# Mutating an antibody Fv against a redox disulfide domain protein

The target is the hybrid cluster protein-associated redox disulfide domain protein from Bacillota.

Target sequence (residues cited without a prefix): MYRKKNTNTLQRCLEEEIIMLKSILKKFEDMNDTVTQDMLVGDIVRLHPEVVDTLLAQGMHCLGCPSSQKESLANACMVHGLDPEKITTAVNVAIQANKQ

Starting Fv (heavy chain H:, light chain L:, each numbered sequentially): VH: EVQLVESGGGLVQPGGSLRLSCEASEITISEYDMNWVRQAPGKGLEWVSIIYANGYIKYADSVKGRFTISRDNSKNTMYLQMNSLRAEDTAVYYCARLEGFDSRMFWGQGTLVTVSS VL: QSVLTQPPSVSAAPGQKVTISCSGSSSIIENYSISWYQQLPGTAPKLLIYDNSKRASGIPDRFSGSKSGTSATLGITGLQTGDEADYYCGTYDIGLNRAVFGGGTKLTVL

Here is the predicted structure of the unmutated complex.
Amino acid sequence: MYRKKNTNTLQRCLEEEIIMLKSILKKFEDMNDTVTQDMLVGDIVRLHPEVVDTLLAQGMHCLGCPSSQKESLANACMVHGLDPEKITTAVNVAIQANKQ
Amino acid sequence: EVQLVESGGGLVQPGGSLRLSCEASEITISEYDMNWVRQAPGKGLEWVSIIYANGYIKYADSVKGRFTISRDNSKNTMYLQMNSLRAEDTAVYYCARLEGFDSRMFWGQGTLVTVSS
Amino acid sequence: QSVLTQPPSVSAAPGQKVTISCSGSSSIIENYSISWYQQLPGTAPKLLIYDNSKRASGIPDRFSGSKSGTSATLGITGLQTGDEADYYCGTYDIGLNRAVFGGGTKLTVL
Repeated sequence: MYRKKNTNTLQRCLEEEIIMLKSILKKFEDMNDTVTQDMLVGDIVRLHPEVVDTLLAQGMHCLGCPSSQKESLANACMVHGLDPEKITTAVNVAIQANKQ
Repeated sequence: EVQLVESGGGLVQPGGSLRLSCEASEITISEYDMNWVRQAPGKGLEWVSIIYANGYIKYADSVKGRFTISRDNSKNTMYLQMNSLRAEDTAVYYCARLEGFDSRMFWGQGTLVTVSS
Repeated sequence: QSVLTQPPSVSAAPGQKVTISCSGSSSIIENYSISWYQQLPGTAPKLLIYDNSKRASGIPDRFSGSKSGTSATLGITGLQTGDEADYYCGTYDIGLNRAVFGGGTKLTVL
């Protein structure tokens, strides 16, 4: 994505500012669309119904029950013997795929 | 008072097409998971399709490839394009708003689709 | 395969009490919120009960809902002739990503 640009110091500084601004805007968008392990399962599936099939395929049964909805993704993974980091990554891949 | 009003039903021959509309008032449909549910004469309720608030879409197996759900948020209207219609598609079609996972569903009045020669 | 099973019909006299059952797998009945709908003849379904036991706005307290084990139950006391309708249980099944409904129960008030 970023490539070395090498014409002069002023142009390089402007390119760095543009890259920084784009990074800030991307981070804001990612905060709105990125699931973290601390989020409750209920909130995740309400905001992102597209991830339900992914979670079920990984072995997370009973996602919609009232008590499971109030658990963090990390705790739900622990209950099912699943790796929270792997599951969170898979969930975020599914979210990005749905943006198309 | 929240209202869901379906329209576009009618008599159609097998293999034909119809487009159903569901116009909502006093709610913004893009904030809710919106469903089509149908009821054949004398039969029970059968879920057909959902468009989630975020735009994700699912269909019942019996209609996949033939029916297309969509919405136009500027008109606050959901649609069901029904192609390759069959006699077993004959039903009253309801628009239904789903609220969360506590199973609250609120229904429109329905529109009748009859598929007959 | 019906996910939720209801008796096809029930009947009772005016002023009496009736219950309508909704049976399913333990994974559904125990884990999902059950709702109940009334469908008067020629009309759309109307929400009566949600989240197993909560009455919808405007629903009188003679309608009640409960859930135990593999079964949910709609109770109606003080039956009126205007209660004659079809009654459906339903839930949102996360595993299917969709609503599912029982087959319906016709209540006759004799």

All structures and binding changes here come from computational prediction, and none is measured.

## 1. Positions H:56 and L:31

The first candidate is H:p.Tyr56His/L:p.Asn31Val. In CDR-H2, H:Tyr56 rests against the target's Pro49 and Glu50. In CDR-L1, L:Asn31 touches Cys62 and Cys65 and makes a backbone hydrogen bond with the latter.

The pair probably leaves the binder holding the target far less tightly, according to the prediction, and is dropped. No reliable pose emerges. A smaller ring may cover Pro49 poorly, or branched valine may strain CDR-L1, but the effects cannot be separated.

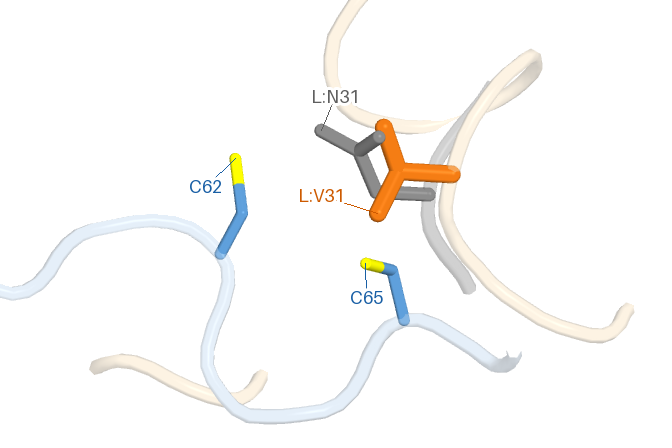
L:p.Asn31Val is overlaid on the earlier pose beside Cys62 and Cys65, with the old side chain gray, the new one orange and target residues blue. In every panel, a dashed line is a polar contact in that particular model; the text goes by what most predictions agree on, which may be fewer bonds.

## 2. Position L:33

L:p.Ser33Gln lengthens a CDR-L1 residue that has no lasting contact with the target.

Swapped into the starting design, it leaves predicted binding essentially unaltered and is not kept. Glutamine finds no steady partner either, which likely explains the indifference.

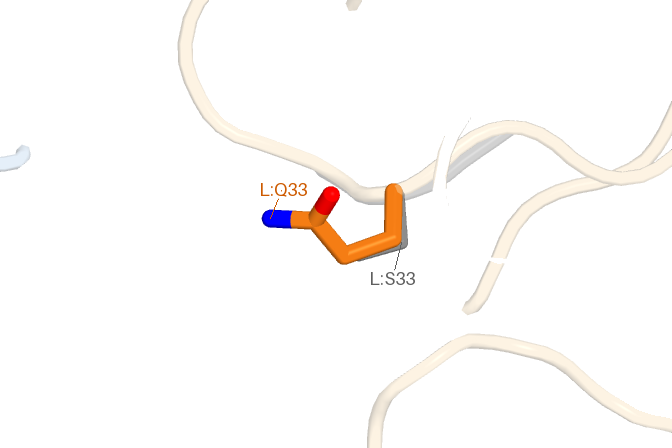
L:p.Ser33Gln is shown with the old binder overlaid on the new pose and no target residue near enough to draw.

## 3. Positions L:94 and L:95

L:p.Ile94Leu/L:p.Gly95Ser alters CDR-L3, where L:Ile94 lies against the target's loop residues Leu63 and Gly64, and L:Gly95 grazes Leu56.

This variant is expected to keep roughly the starting affinity and is not adopted. L:Leu94 touches Val45 and Leu63, while L:Ser95 still only brushes Leu56. Elsewhere, L:Asn31 gains contact with Pro66 and a hydrogen bond to the Gly64 backbone, and H:Asn54 leaves Pro49. The gains and losses appear to cancel.

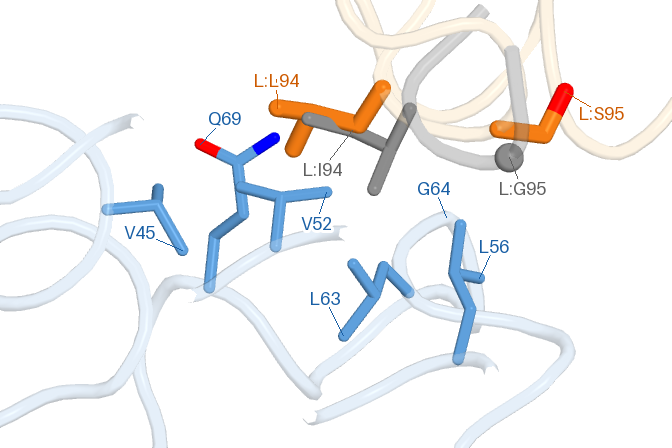
L:p.Ile94Leu/L:p.Gly95Ser is shown with Val45, Val52, Leu56, Leu63, Gly64 and Gln69.

## 4. Position H:52

H:p.Tyr52Phe removes the hydroxyl from a CDR-H2 ring that sits against Pro49, in a target helix.

Predicted affinity improves, and this candidate becomes the current lead. H:Phe52 still covers Pro49, although other contacts lapse: H:Asn54 with Pro49, H:Phe101 with Val45, and L:Ile94 with Gly64. Aromatic faces pair well with proline, and phenylalanine may offer that pairing without the cost of taking a hydroxyl out of water.

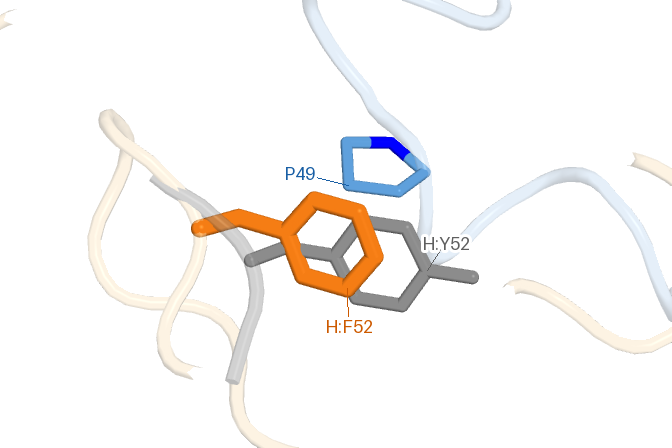
H:p.Tyr52Phe is shown beside Pro49.

## 5. Positions H:56 and L:31

Next comes H:p.Tyr56Arg/L:p.Asn31Ser. In the current lead, H:Tyr56 touches Pro49, Glu50 and Asn98, and L:Asn31 touches Gly64 and Cys65.

The modelled binder probably grips much less tightly, so the current lead stands. Again the pose is uncertain, even though arginine could in principle pair with Glu50. Loss of the tyrosine may be the common cause here and in candidate 1, but both also replace L:Asn31.

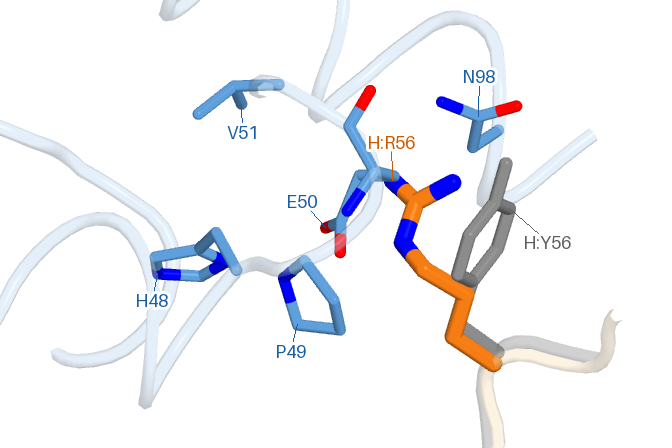
H:p.Tyr56Arg is overlaid on the earlier pose near His48, Pro49, Glu50, Val51 and Asn98.

## 6. Positions H:53 and L:32

H:p.Ala53Phe/L:p.Tyr32Ser adds a ring to CDR-H2 and removes one from CDR-L1. H:Ala53 has no steady target contact, while L:Tyr32 leans on Gly64.

Introduced into the current lead, the pair makes little difference to computed binding and is set aside. H:Phe53 skims Arg46, Leu47 and Pro49, H:Asn54 returns to Pro49, and L:Ser32 loses touch with the target. Small heavy-chain gains may offset a light-chain loss.

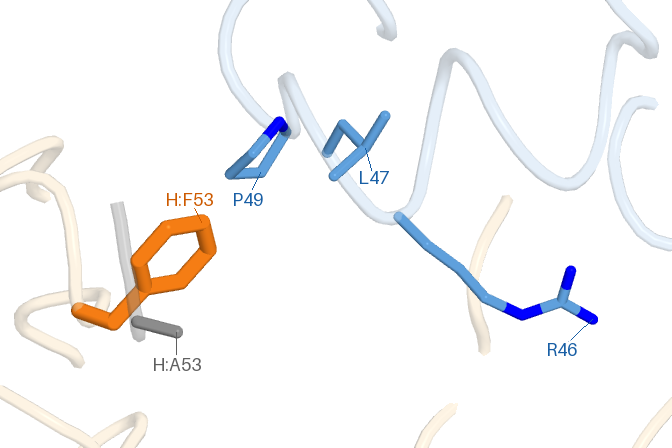
H:p.Ala53Phe is shown with Arg46, Leu47 and Pro49.

## 7. Position L:32

L:p.Tyr32Asn replaces the ring lying on Gly64 with a short amide.

The variant is predicted to lose affinity and is discarded. L:Asn32 makes no stable contact, and the pose shifts. Glycine leaves the backbone exposed for a flat ring to rest on, so tyrosine may help steady this particular design.

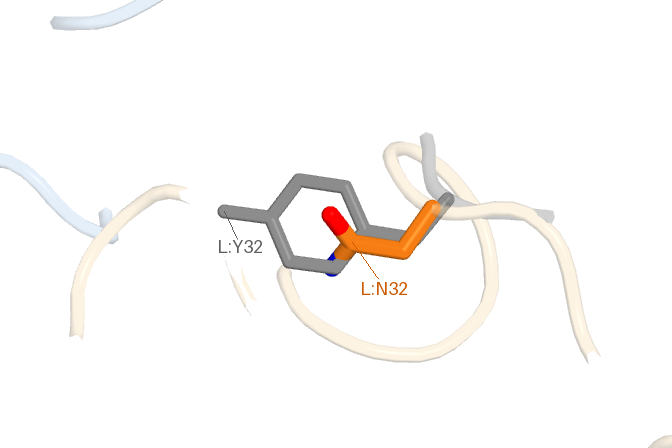
L:p.Tyr32Asn is shown with the old binder overlaid on the new pose and no target residue within drawing range.

## 8. Position L:31

L:p.Asn31Asp puts a negative charge on the residue touching Gly64 and Cys65, while preserving its shape.

Computed affinity rises, and the mutation joins H:Phe52 in the current lead. L:Asp31 now lies against Cys65 and Pro66. A short polar side chain seems to fit this loop, but no salt bridge appears, and the contacts do not explain aspartate's advantage.

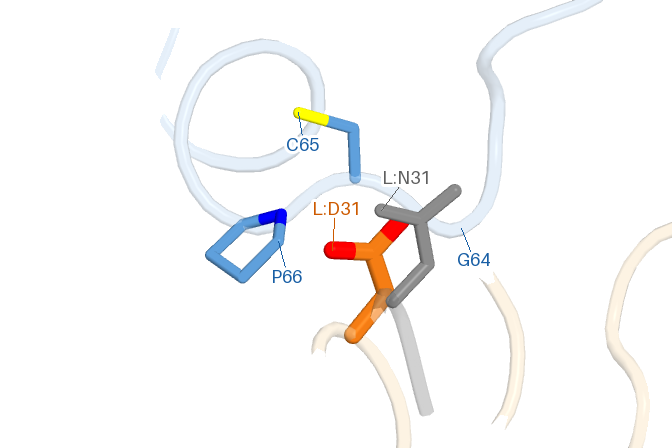
L:p.Asn31Asp is shown with Gly64, Cys65 and Pro66.

## 9. Positions L:32 and L:97

In L:p.Tyr32Asn/L:p.Asn97Leu, the first mutation removes the ring on Gly64. The second replaces a CDR-L3 amide that touches Val52 and hydrogen-bonds to the Pro49 backbone.

Together they probably loosen binding, by the prediction, and the current lead stays. L:Asn32 has no steady partner, while L:Leu97 trades the hydrogen bond for nonpolar contact with Pro49 and remains against Val52. Since L:p.Tyr32Asn alone lowers predicted affinity in candidate 7, leucine need not be responsible.

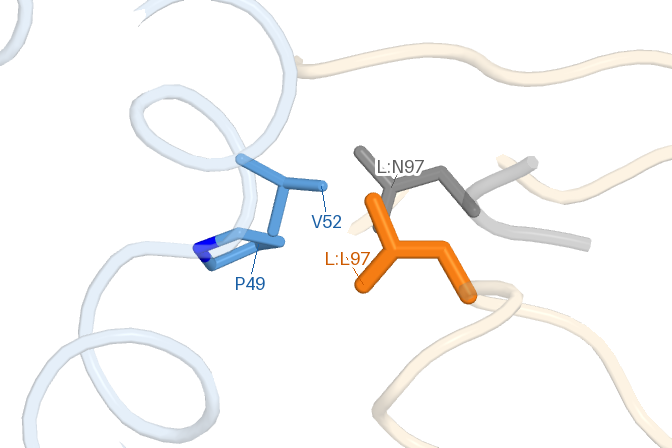
L:p.Asn97Leu is shown with Pro49 and Val52.

## 10. Positions L:94 and L:97

L:p.Ile94Gln/L:p.Asn97Tyr changes CDR-L3 at L:Ile94, now against Val45, and at L:Asn97, which touches Val52 and bonds to the Pro49 backbone.

Placed in the current lead, the pair severely impairs modelled binding and is rejected. No trustworthy pose is found. Glutamine may be too polar for Val45, or tyrosine too bulky beside Val52; neither is tested alone.

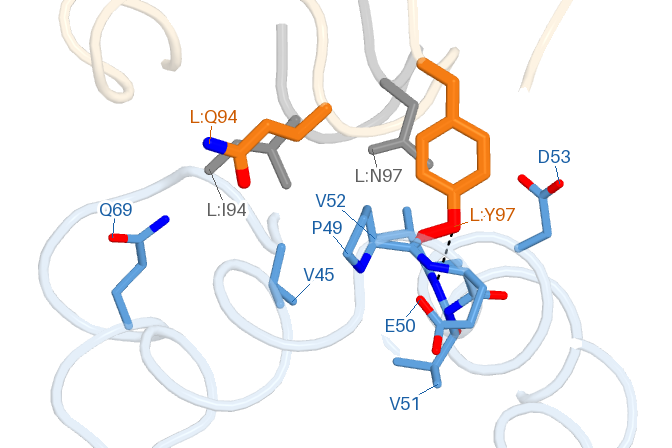
L:p.Ile94Gln/L:p.Asn97Tyr is shown with Val45, the Pro49 to Asp53 stretch and Gln69.

## 11. Positions H:52 and H:54

H:p.Phe52Met/H:p.Asn54Ser replaces the ring on Pro49 and the amide that hydrogen-bonds to Glu50.

This variant is expected to lose a great deal of affinity and goes no further. Its placement is uncertain. Methionine is hydrophobic but lacks a flat face, and serine may be too short to reach Glu50.

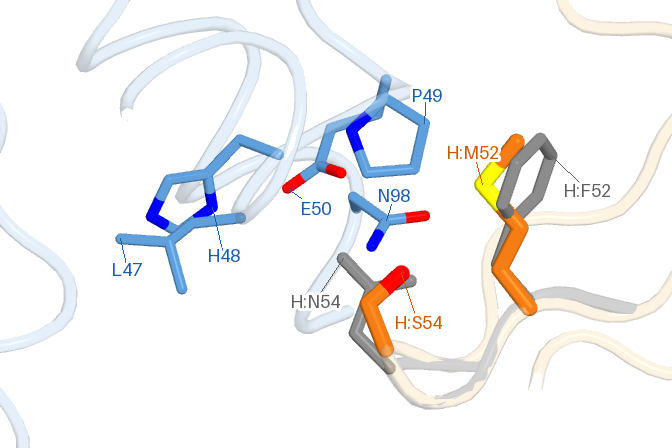
H:p.Phe52Met/H:p.Asn54Ser is overlaid on the earlier pose near Leu47, His48, Pro49, Glu50 and Asn98.

## 12. Positions H:52 and H:54

H:p.Phe52Lys/H:p.Asn54Asp introduces charges at the same partners of Pro49 and Glu50.

Predicted affinity worsens sharply, leaving the current lead in place. There is no dependable pose. Lysine is a poor match for proline, and aspartate would likely repel Glu50. With candidate 11, this suggests that the ring, the amide or both help anchor the binder.

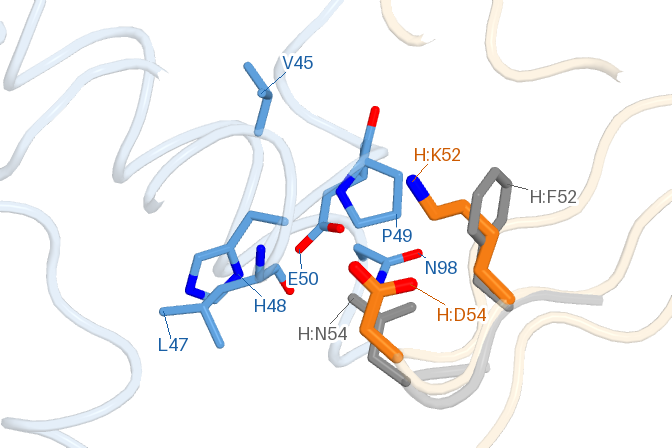
H:p.Phe52Lys/H:p.Asn54Asp is overlaid on the earlier pose near Val45, Leu47 to Glu50 and Asn98.

## 13. Position L:92

L:p.Tyr92Phe removes a hydroxyl from a CDR-L3 residue with no regular target contact.

The modelled binder probably holds about as tightly as before, and the mutation is not taken up. L:Phe92 also stays off the target, and L:Asn97 loses its contact with Val52. The hydroxyl seems to matter little in this background.

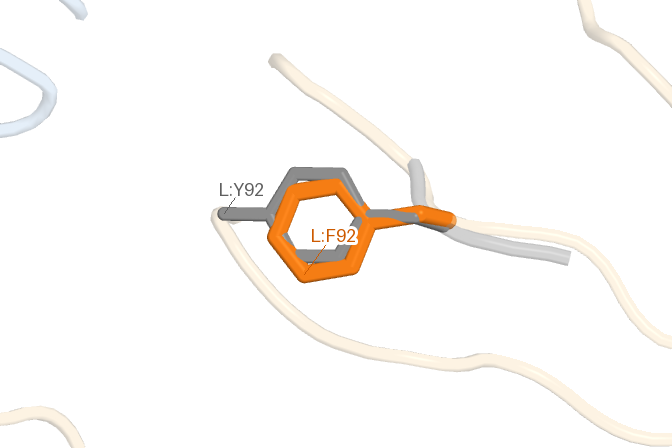
L:p.Tyr92Phe is shown with no target residue close enough to draw.

## 14. Positions H:100 and L:97

The next candidate is H:p.Gly100Met/L:p.Asn97Leu. H:Gly100, in CDR-H3, has no steady target contact. L:Asn97 touches Val52 and bonds to the Pro49 backbone.

Swapped into the current lead, the pair boosts predicted binding, and both mutations are carried forward. L:Leu97 rests on Pro49 and Val52, and H:Met100 brushes Val45. H:Phe101 gains Gln69, while L:Ile94 leaves Val45. Added nonpolar contact plausibly outweighs the lost hydrogen bond, though neither mutation can claim the gain alone.

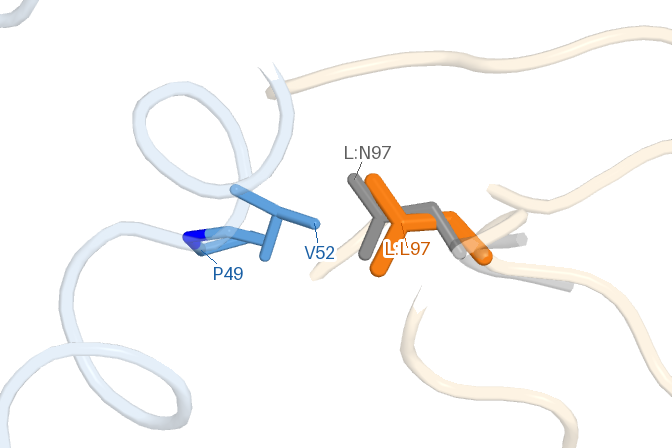
L:p.Asn97Leu is shown beside Pro49 and Val52.

## 15. Positions H:101 and L:31

H:p.Phe101Thr/L:p.Asp31Tyr shrinks one side chain and enlarges another. H:Phe101, in CDR-H3, spreads across Gly42, Val45, Arg46 and Gln69, and L:Asp31 now touches Cys62.

The variant is predicted to lose affinity and is not retained. H:Thr101 keeps only Arg46, while L:Tyr31 meets Gly64, Cys65 and Pro66. H:Lys58 gains a salt bridge to Asp53, H:Met100 reaches Arg46, and L:Ile94 regains Val45. These additions apparently cannot make up for the lost ring, the lost aspartate or both.

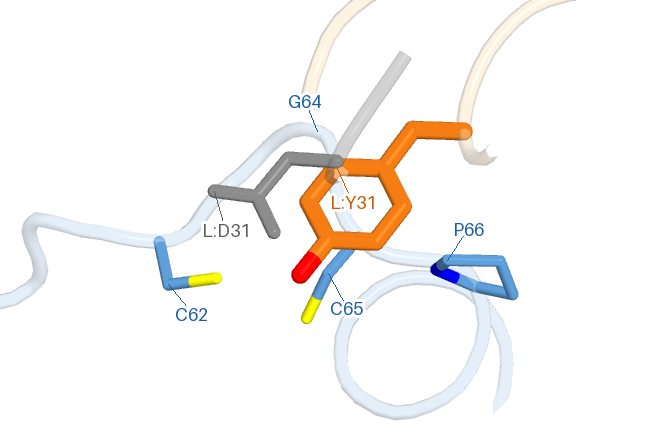
L:p.Asp31Tyr is shown with Cys62, Gly64, Cys65 and Pro66.

## 16. Positions L:32 and L:97

L:p.Tyr32Asn/L:p.Leu97Asn takes the ring off Gly64 and reverts the leucine lying on Pro49 and Val52.

Computed affinity declines, so the current lead remains. L:Asn97 recovers its hydrogen bond to the Pro49 backbone and touches Val52, but L:Asn32 has no lasting contact. The restored bond seems insufficient to cover the lost packing, though each mutation's share is unknown.

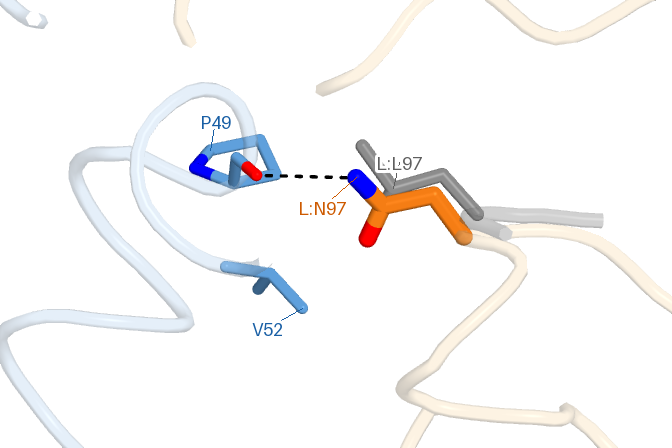
L:p.Leu97Asn is shown with Pro49 and Val52, the old binder overlaid on the new pose.

## 17. Positions L:32 and L:92

L:p.Tyr32Asn/L:p.Tyr92Phe replaces the tyrosine on Gly64 and another that has no steady target contact.

The pair probably tightens binding, as modelled, and becomes the current lead. L:Asn32 grazes Gly64, L:Phe92 remains off the target, and L:Ile94 gains Leu63. In earlier backgrounds, L:p.Tyr32Asn alone lowers predicted affinity and L:p.Tyr92Phe changes little. Together they may let CDR-L1 and CDR-L3 settle differently, but the contacts do not establish a cause.

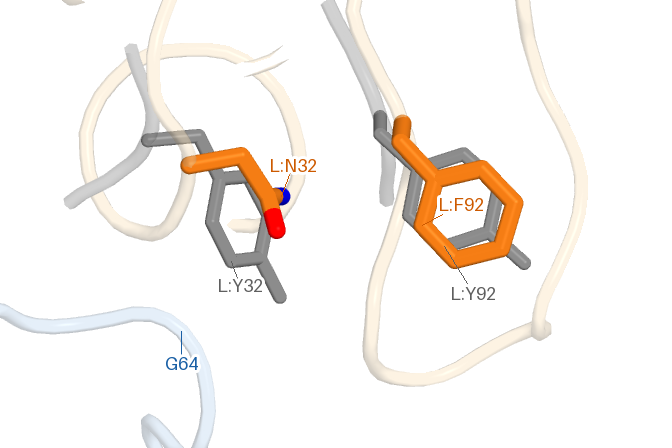
L:p.Tyr32Asn/L:p.Tyr92Phe is shown with Gly64.

## The best design

Candidate 17 is the best overall, with a confidently modelled interface and far stronger predicted binding than the start. It carries H:p.Tyr52Phe/H:p.Gly100Met/L:p.Asn31Asp/L:p.Tyr32Asn/L:p.Tyr92Phe/L:p.Asn97Leu.

Final sequences: VH: EVQLVESGGGLVQPGGSLRLSCEASEITISEYDMNWVRQAPGKGLEWVSIIFANGYIKYADSVKGRFTISRDNSKNTMYLQMNSLRAEDTAVYYCARLEMFDSRMFWGQGTLVTVSS VL: QSVLTQPPSVSAAPGQKVTISCSGSSSIIEDNSISWYQQLPGTAPKLLIYDNSKRASGIPDRFSGSKSGTSATLGITGLQTGDEADYYCGTFDIGLLRAVFGGGTKLTVL

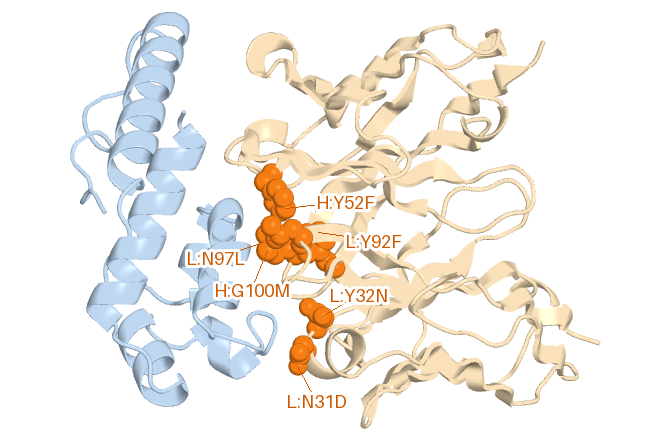
The final complex is shown with the target pale blue, the binder pale orange and side chains that differ from the start as orange spheres.

## What this target wants

The predictions favor a largely nonpolar surround for the target's Pro49: phenylalanine at H:52, tyrosine at H:56 and leucine at L:97, which also covers Val52. Beside them, the neutral amide of H:Asn54 hydrogen-bonds to Glu50 and the Leu47 backbone. A broad ring at H:101 spans Gly42, Val45, Arg46 and Gln69. Methionine at H:100 is supported only in combination with L:Leu97.

At the target's cysteine-bearing loop, the predictions favor aspartate at L:31, touching Cys62 and making a backbone hydrogen bond with Cys65. They also favor an aliphatic residue such as isoleucine at L:94, against Leu63 and Gly64. Asparagine at L:32 is favored only in the design that also has L:Phe92.

The changes to avoid are nonaromatic residues at H:52, loss of H:Tyr56 or H:Phe101, serine or aspartate at H:54, glutamine at L:94 and tyrosine at L:97. Each of these warnings comes from paired mutations, so the predictions count against the combinations more firmly than against any single residue.